# Editing a minibinder against GDP-mannose pyrophosphatase

The target is GDP-mannose pyrophosphatase from Nitrospirota.

Target sequence: MIHGRGIDDGTVVLIRQFRHAAGGFIYEIPAAKLHPGEDPLRCAARELEEEVGYRASSFELLSSIFTAPGFADGVIHVYKATGLTKGRQQLDHDEVLDVIEMPFSDAMDKVEDGTIRDAKTIVGLQAVYLRTNRG

Starting binder sequence: EFLVLFAVPFDFKEFLKGLTKDEEIVEKYSNIIFEKLSGRSSDEILKFSNFLNKFYNKYIEKYKDDEDYEELSEEILKYLIKEFDKFLANQ

Co-folded model of the target and the binder:
Amino acid sequence: MIHGRGIDDGTVVLIRQFRHAAGGFIYEIPAAKLHPGEDPLRCAARELEEEVGYRASSFELLSSIFTAPGFADGVIHVYKATGLTKGRQQLDHDEVLDVIEMPFSDAMDKVEDGTIRDAKTIVGLQAVYLRTNRG
Amino acid sequence: EFLVLFAVPFDFKEFLKGLTKDEEIVEKYSNIIFEKLSGRSSDEILKFSNFLNKFYNKYIEKYKDDEDYEELSEEILKYLIKEFDKFLANQ
Repeated sequence: MIHGRGIDDGTVVLIRQFRHAAGGFIYEIPAAKLHPGEDPLRCAARELEEEVGYRASSFELLSSIFTAPGFADGVIHVYKATGLTKGRQQLDHDEVLDVIEMPFSDAMDKVEDGTIRDAKTIVGLQAVYLRTNRG
Repeated sequence: EFLVLFAVPFDFKEFLKGLTKDEEIVEKYSNIIFEKLSGRSSDEILKFSNFLNKFYNKYIEKYKDDEDYEELSEEILKYLIKEFDKFLANQ
């Protein structure tokens, strides 16, 4: 459990989604694959609203990581979204996910105890933690 | 306050498979892309993803219906790498 780290204990938005590769439900940050020719920020804005029902006015790049060199060839751009307003969730008919809002400290506890195992999610949460605590 | 994080994956092999059906060429150019991104900052890698998308919009849509497209695909990729090197030199 992470205590006394001086983190602003705001609310983080995660999704809980079934993944066959993980053998069950896992916690993830919202994500959408970038299609060829698509602008990343427009993709992020559209897909964020569709998945979790929030609109964002701004995106800050936190990190660009390699997915898994040697197994998967690509990058993941991880953003912090700000300027949030309520939008409209539009899931595909075969999508089953829950939007989970929890304190940032609870999310970091889940990273520490292994409840959160998704790489891009851990990277995003830890990037926010590092920026808050190294400053 | 709300913290919302969002991930945008970009798969180099999927991008290259939009350009050619030759799996050896896909593997070759995926490796070239990784090599060129080695040691680059997150901002530079994001700019590269944007460069690939602009290249796709400019060149692939132009040639995708050409009867000789598959024969041209590696020449198009060689041109991509040449333009990518210019892009990196100017960052």

All structures and binding effects here are predictions from modelled interfaces, not measurements.

## 1. L5D + Y56L

The predicted consequence of L5D + Y56L for complex formation is a large loss. The binder's Leu5, in its strand, normally lies against target Ile29, Lys80, Gly124, Leu125 and Val128, while its Tyr56, in the third helix, rests on target Pro36. The variant has no reliable placement on the target. Burying a carboxylate in that mostly hydrophobic site is the likely problem, though the two edits are not separated.

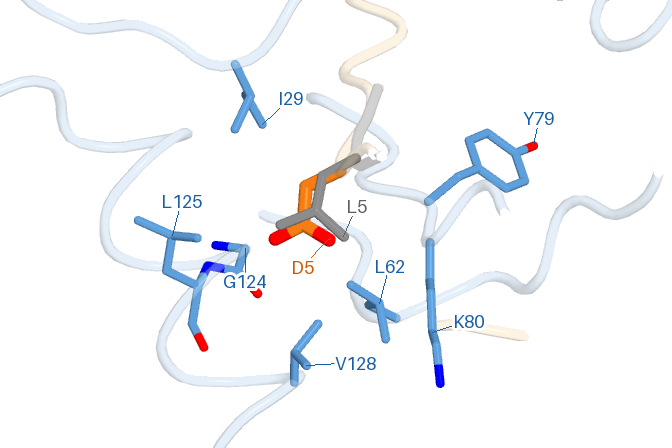
L5D beside target Ile29, Lys80, Leu125 and Val128, with the old side chain gray, the new one orange and the target's residues blue. Dashes in these pictures mark polar contacts in a single prediction; the discussion ignores those that don't recur across predictions.

## 2. L3Y + V4P

Against the best design so far, still the starting one, the computed outcome for L3Y + V4P is a loss. Binder Tyr3 reaches target Asp8 and Gly10, but gives up Leu3's contact with Val12 and its backbone hydrogen bond to Val13. Binder Pro4 loses the valine's contact with target Leu48. Proline has no amide hydrogen and suits a strand poorly, so I suspect the strand pairing suffers.

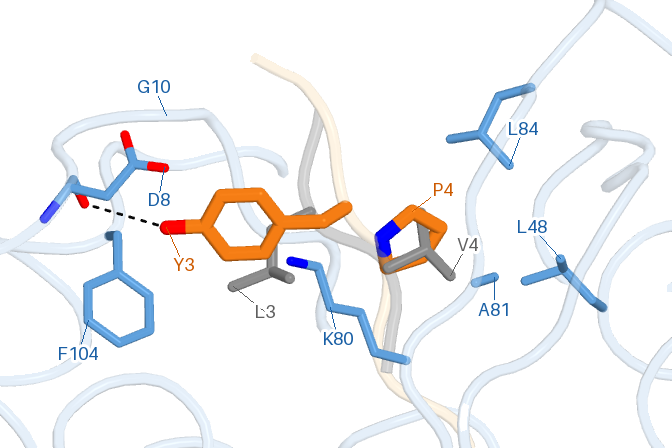
L3Y + V4P with target Asp8, Gly10, Leu48, Lys80 and Phe104.

## 3. F10L + F12I

There is reason to expect that F10L + F12I weakens binding. Binder Leu10 keeps the phenylalanine's contacts with target Leu34 and Val75. At the start of the binder's first helix, however, Ile12 retains only the backbone bond to target Asp73, losing the ring's packing across Asp73, Gly74 and Val75. Binder Leu3 also slips off target Lys80, Phe104 and Val128. The missing ring at position 12 is a plausible cause.

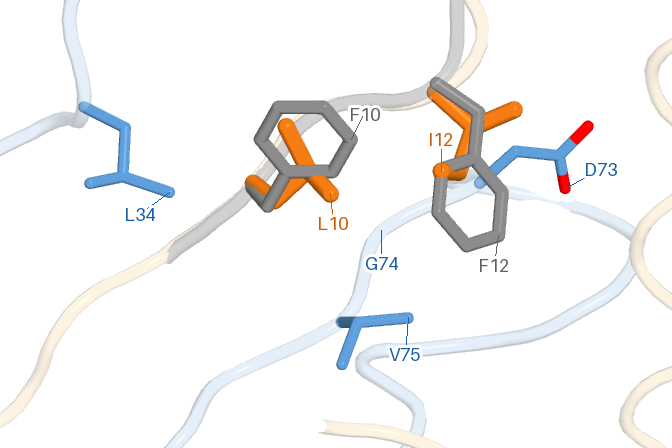
F10L + F12I with target Leu34, Asp73, Gly74 and Val75.

## 4. L3F + L5H + P9R + D11L

In the prediction, L3F + L5H + P9R + D11L hurts binding badly. No dependable complex emerges, so there are no new contacts to read. All four edits lie in the binder's strand, where Leu3 and Pro9 made backbone bonds to the target and Asp11 only grazed it. Histidine puts a polar group into Leu5's hydrophobic site, echoing design 1, but any of the four could contribute.

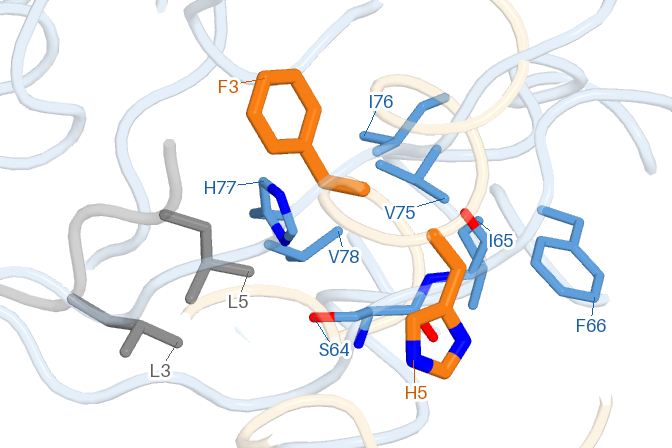
L3F and L5H, with the variant laid onto the earlier pose, and target Ser64, Phe66, Ile76 and His77.

## 5. F12Q + S42L

Predicted affinity for F12Q + S42L is sharply down. Again the binder finds no convincing position. Glutamine replaces the ring that covered target Asp73 through Val75. In the binder's third helix, Ser42 sat against target Ser63 and Ser64, hydrogen-bonding to Ser64 through both backbone and side chain. Leucine lacks the hydroxyl and needs more room, so two anchors may be disturbed at once.

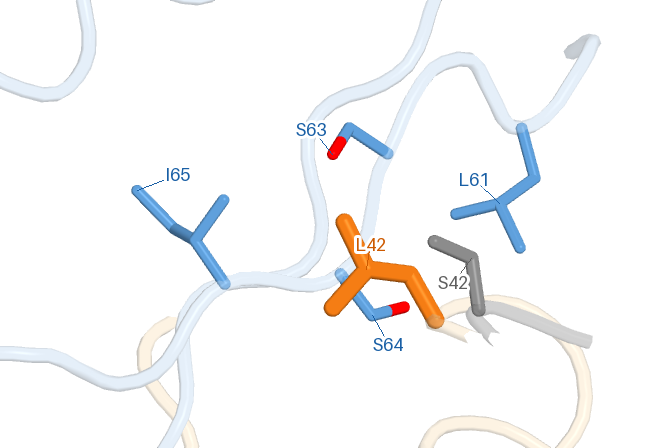
S42L, with the variant laid onto the earlier pose, near target Leu61, Ser63 and Ser64.

## 6. F2K + L3F

The F2K + L3F variant is predicted to bind better. Binder Phe2 simply leaned on target Thr11 and Glu101. Lys2 keeps both, lays its chain against Val13 and Leu84, hydrogen-bonds to Tyr54 and forms a salt bridge with Glu101. Lysine suits a site offering both greasy surface and an acid. Binder Phe3 preserves the leucine's backbone bonds and packing, and adds packing on target Thr11. Either edit could help, and both are carried forward.

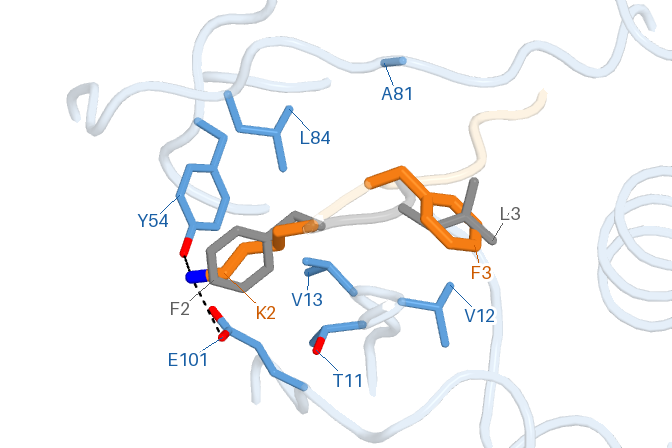
F2K + L3F with target Thr11, Val12, Val13, Tyr54, Leu84 and Glu101.

## 7. F6I + P9D

For complex formation, F6I + P9D brings a modelled gain. Binder Ile6 gives up the ring's contacts with target Pro30, Ala31 and Ala32, keeps Ala44, Glu47 and Leu48, and reaches Phe59. Its branched side chain also favors a strand. Binder Asp9 keeps the backbone bond to target Leu34, adds one to Ala32 and touches Ile76. Removing proline frees an amide hydrogen, which may matter more than the new charge. Both edits join the best design so far.

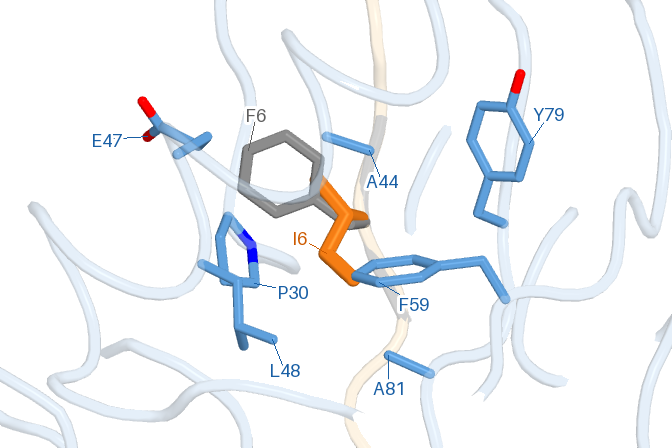
F6I among target Pro30, Ala44, Glu47, Leu48 and Phe59.

## 8. S30K

Compared with the best design so far, the predicted outcome for S30K is a gain. Ser30, in the binder's second helix, only brushes target Asp73 at this stage. Lysine is long enough to lie against it and form a salt bridge, while binder Lys13 loses its own bridge to that residue. The edit stands alone, so it earns the credit and is kept, although the exchange of bridges makes charge an incomplete explanation.

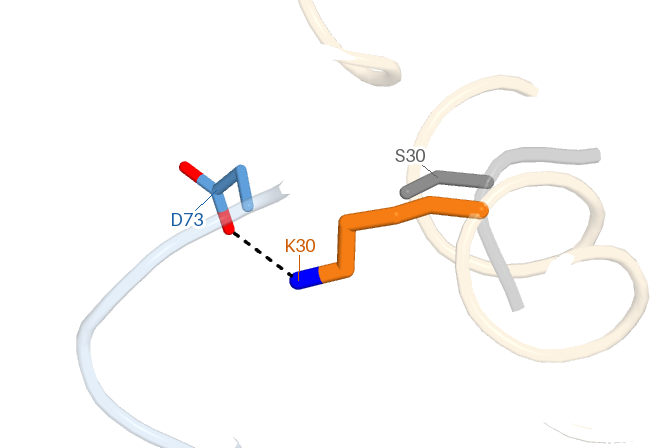
S30K beside target Asp73.

## 9. L37M + S49T

We can expect L37M + S49T to make binding neither stronger nor weaker. Met37, in the binder's second helix, makes only glancing contact with target Phe66, where leucine packed. Thr49, in the third helix, keeps serine's hydrogen bond and packing with target His77, so the extra methyl seems tolerated without adding anything. Neither edit is taken forward from this design.

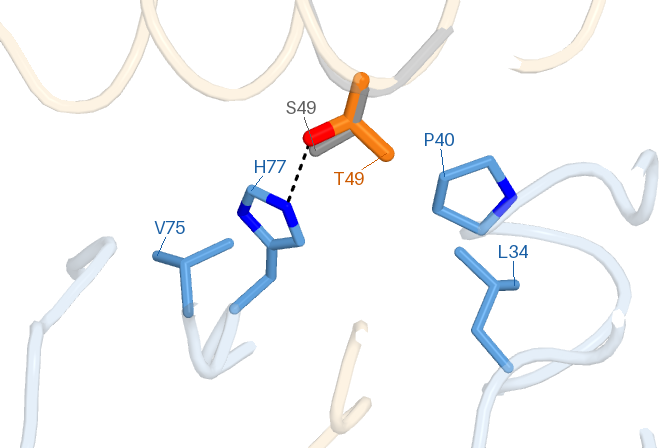
S49T with target Leu34, Pro40, Val75 and His77.

## 10. L19F + F34Y + L37M + N57G

The modelling suggests that L19F + F34Y + L37M + N57G helps binding. Binder Tyr34 stays on target Phe66 but trades Asp73 and Gly74 for Pro69 and Ala72. Binder Lys30 shifts too, leaving Asp73 to touch Ala72 and hydrogen-bond to the backbone of Phe71. Binder Met37 now packs against target Phe66.

Binder position 19 has no lasting target contact with either residue, and Gly57 gives up the asparagine's hydrogen bond to target Gly37. A better seat on the target's Phe66 to Ala72 stretch is my best guess, but no edit is isolated. All four are kept.

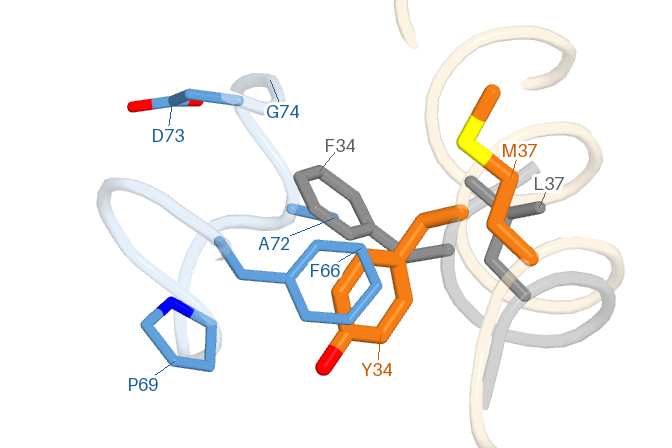
F34Y + L37M with target Phe66, Pro69, Ala72, Asp73 and Gly74.

## 11. F3L + I6F + D9E + Y34F

Computed affinity is down for F3L + I6F + D9E + Y34F. Three of these edits restore starting residues. Binder Leu3 keeps its backbone bonds but packs only on target Val12, losing Thr11, Lys80, Phe104 and Val128. Binder Phe6 regains target Pro30 through Ala32, Glu9 adds Lys33, and Phe34 touches the same residues as tyrosine. Position 3 shows the clearest deficit, while the added contacts evidently do not rescue the set.

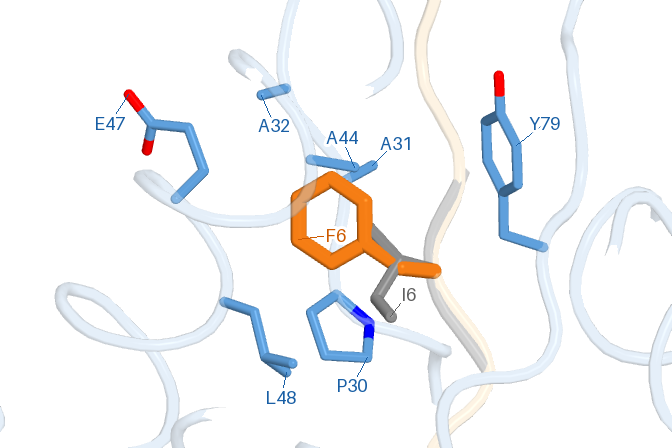
I6F among target Pro30, Ala31, Ala32, Ala44, Glu47 and Leu48.

## 12. S42H + I45A

With S42H + I45A, the interface is predicted to bind worse. Binder His42 retains the serine's contacts, including the hydrogen bonds to target Ser64. One helical turn along, Ala45 is too short to replace isoleucine against target Ser64, Phe66 and Val75. Binder Lys30 also returns from target Phe71 and Ala72 to Asp73. The space left at position 45 probably accounts for some of the loss.

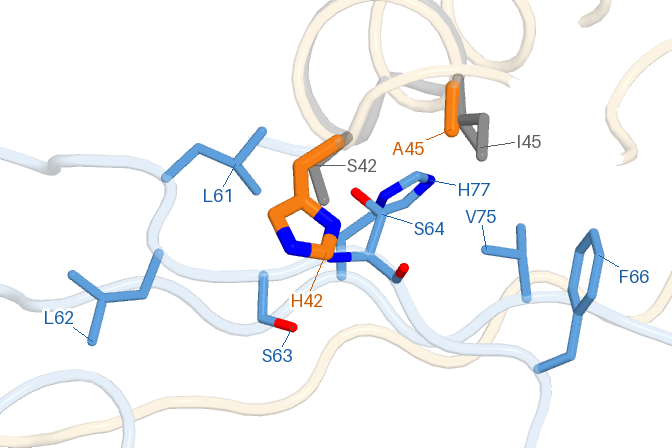
S42H + I45A with target Ser63, Ser64, Phe66, Val75 and His77.

## 13. D9E + F12P

The expected consequence of D9E + F12P for the complex is a large loss. Binder Glu9 keeps its backbone bonds and exchanges target Ile76 for Lys33. Binder Pro12 touches only target Val75, losing both the backbone bond to Asp73 and the packing on Asp73 and Gly74. Binder Lys30 leaves target Phe71 and Ala72. Proline supplies neither an amide hydrogen nor a broad flat face, making it the stronger suspect.

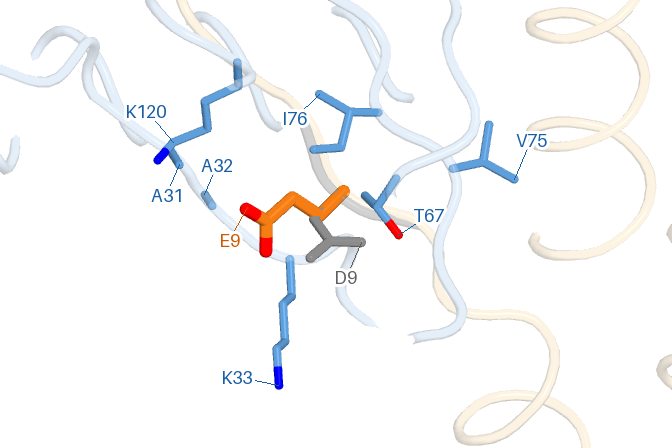
D9E with target Ala32, Lys33, Val75 and Ile76.

## 14. Y34W + I45L

Set against the best design so far, Y34W + I45L gives a predicted loss. Binder Trp34 keeps target Phe66 and Pro69 but swaps Ala72 for Asp73, and binder Lys30 again loses its hold on target Phe71 and Ala72. Binder Leu45 meets the same target residues as isoleucine. The larger indole may unsettle this loop contact, though a subtler misfit at position 45 is also possible.

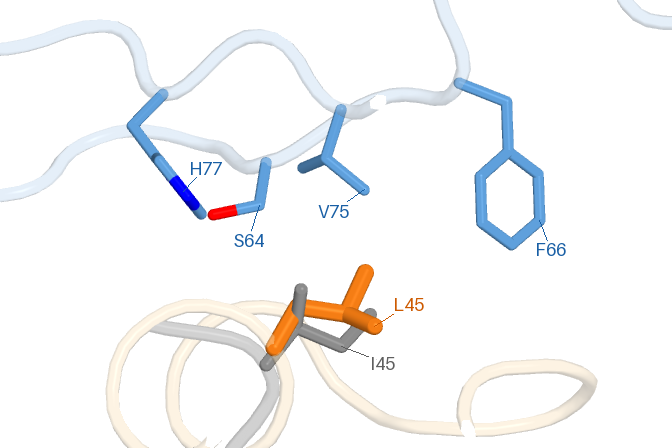
I45L with target Ser64, Phe66, Val75 and His77.

## 15. S42T + S49N

Binding is expected to be weaker with S42T + S49N. Binder Thr42 adds contact with target Leu61 but loses both hydrogen bonds to Ser64. It still has a hydroxyl, so the branched shape may be spoiling the geometry. Binder Asn49 keeps the hydrogen bond to target His77, while nearby binder Leu46 loses target Tyr79. The broken bonds at position 42 offer the simplest explanation.

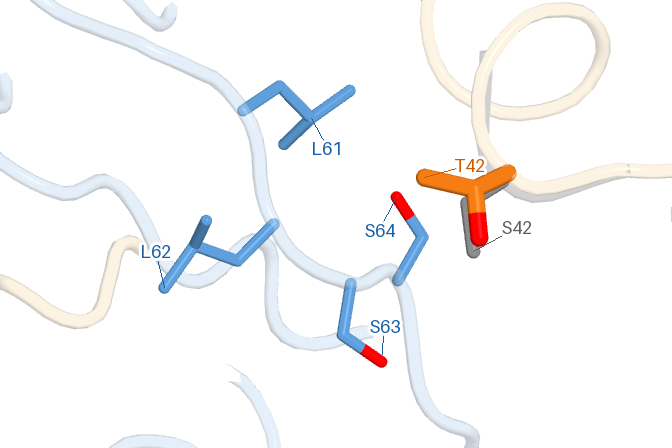
S42T beside target Leu61, Leu62, Ser63 and Ser64.

## 16. F12P + L46I

By prediction, F12P + L46I does serious harm to binding. Binder Pro12 now just skims target Gly74, without the backbone bond to Asp73. In the binder's third helix, Ile46 keeps target Pro40, Leu61 and His77 but loses Tyr79. Seeing a large loss with F12P alongside two different partners strengthens the case against proline here.

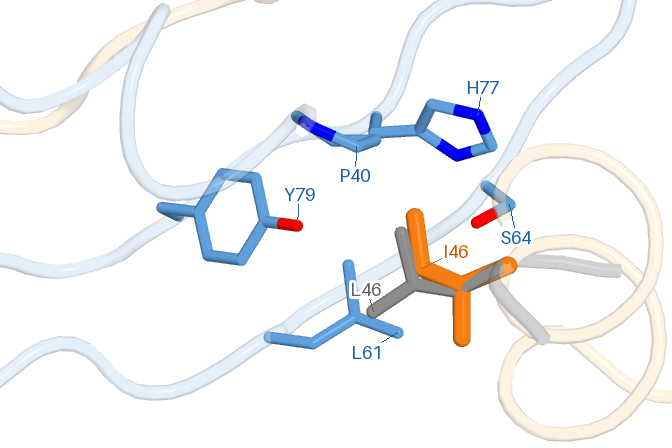
L46I with target Pro40, Leu61, His77 and Tyr79.

## 17. K30E + M37D + D43E + N50F

Modelled affinity falls steeply for K30E + M37D + D43E + N50F. Binder Glu30 and Asp37 make no persistent target contact. Plausibly, the first is repelled by target Asp73 and the second is a poor partner for the ring of Phe66. Binder Glu43 remains marginal, and Phe50 loses the asparagine's contact with target Pro40. The whole pose shifts, with binder Val8 and Asp9 leaving target Leu34, so individual effects are hard to assign.

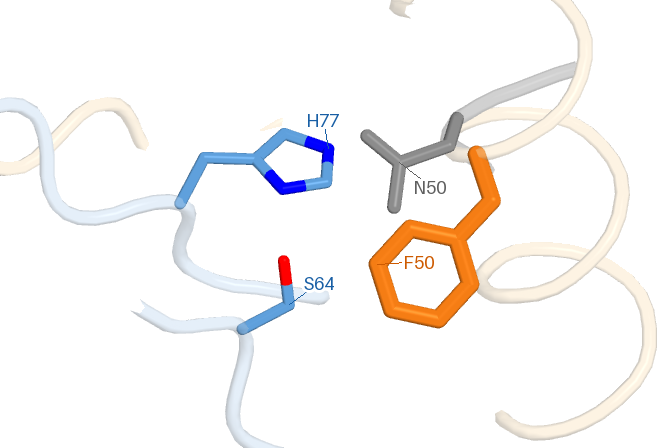
N50F, with the old binder laid onto the new pose, near target Ser64 and His77.

## 18. F10W + G57R

The F10W + G57R variant is predicted to bind about the same. Binder Trp10 keeps target Leu34 and the backbone bond to Val75, but no longer packs on Val75. Binder Arg57 hydrogen-bonds to the backbone of target Gly37 and forms a salt bridge with Asp39, while binder Asn50 loses target Pro40. These effects may cancel, or an exposed salt bridge may be worth little in water. Neither edit is kept.

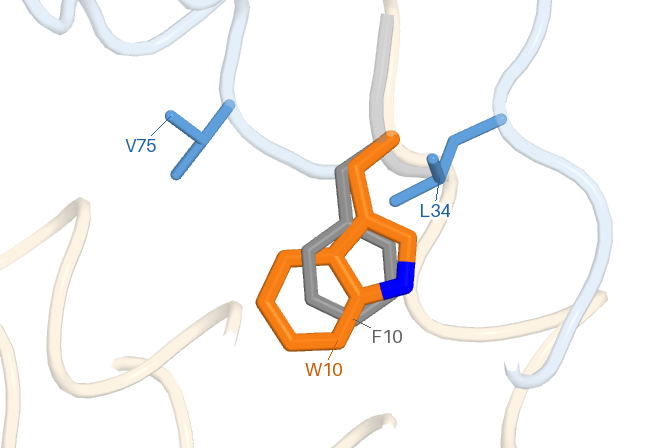
F10W with target Leu34 and Val75.

## What this target wants from a binder

The overall best is design 10, carrying F2K + L3F + F6I + P9D + L19F + S30K + F34Y + L37M + N57G. It is predicted to bind far better than the start, with a confidently modelled interface.

Final binder sequence: EKFVLIAVDFDFKEFLKGFTKDEEIVEKYKNIIYEKMSGRSSDEILKFSNFLNKFYGKYIEKYKDDEDYEELSEEILKYLIKEFDKFLANQ

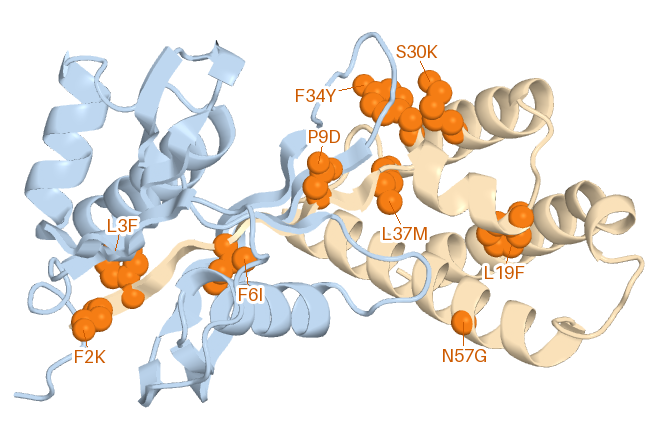
The whole final complex, with the target pale blue, the binder pale orange and the side chains that differ from the start as orange spheres.

The predictions favor a binder strand that pairs with the target's backbone along its length. Its preferred side chains are lysine at position 2 beside target Glu101, phenylalanine at 3, and aliphatic residues at 4 through 8, notably Leu5 and Ile6. Position 9 appears to benefit from a free backbone amide. Every replacement tried for binder Phe12, which covers target Asp73 through Val75, accompanies a predicted loss.

In the second helix, the favored binder residues are Lys30, Tyr34 and a hydrophobic residue at 37, facing target Phe66 through Asp73. In the third, the models favor Ser42 bonded to target Ser64, substantial aliphatic side chains at 45 and 46, and a small hydrogen-bonding residue at 49 for target His77. Binder position 57 looks permissive.

The predictions argue against polar or charged residues at binder position 5, proline at 4 or 12, acids at 30 and 37, and alanine at 45. Only S30K is tested alone, so the other preferences are inferences from combined edits.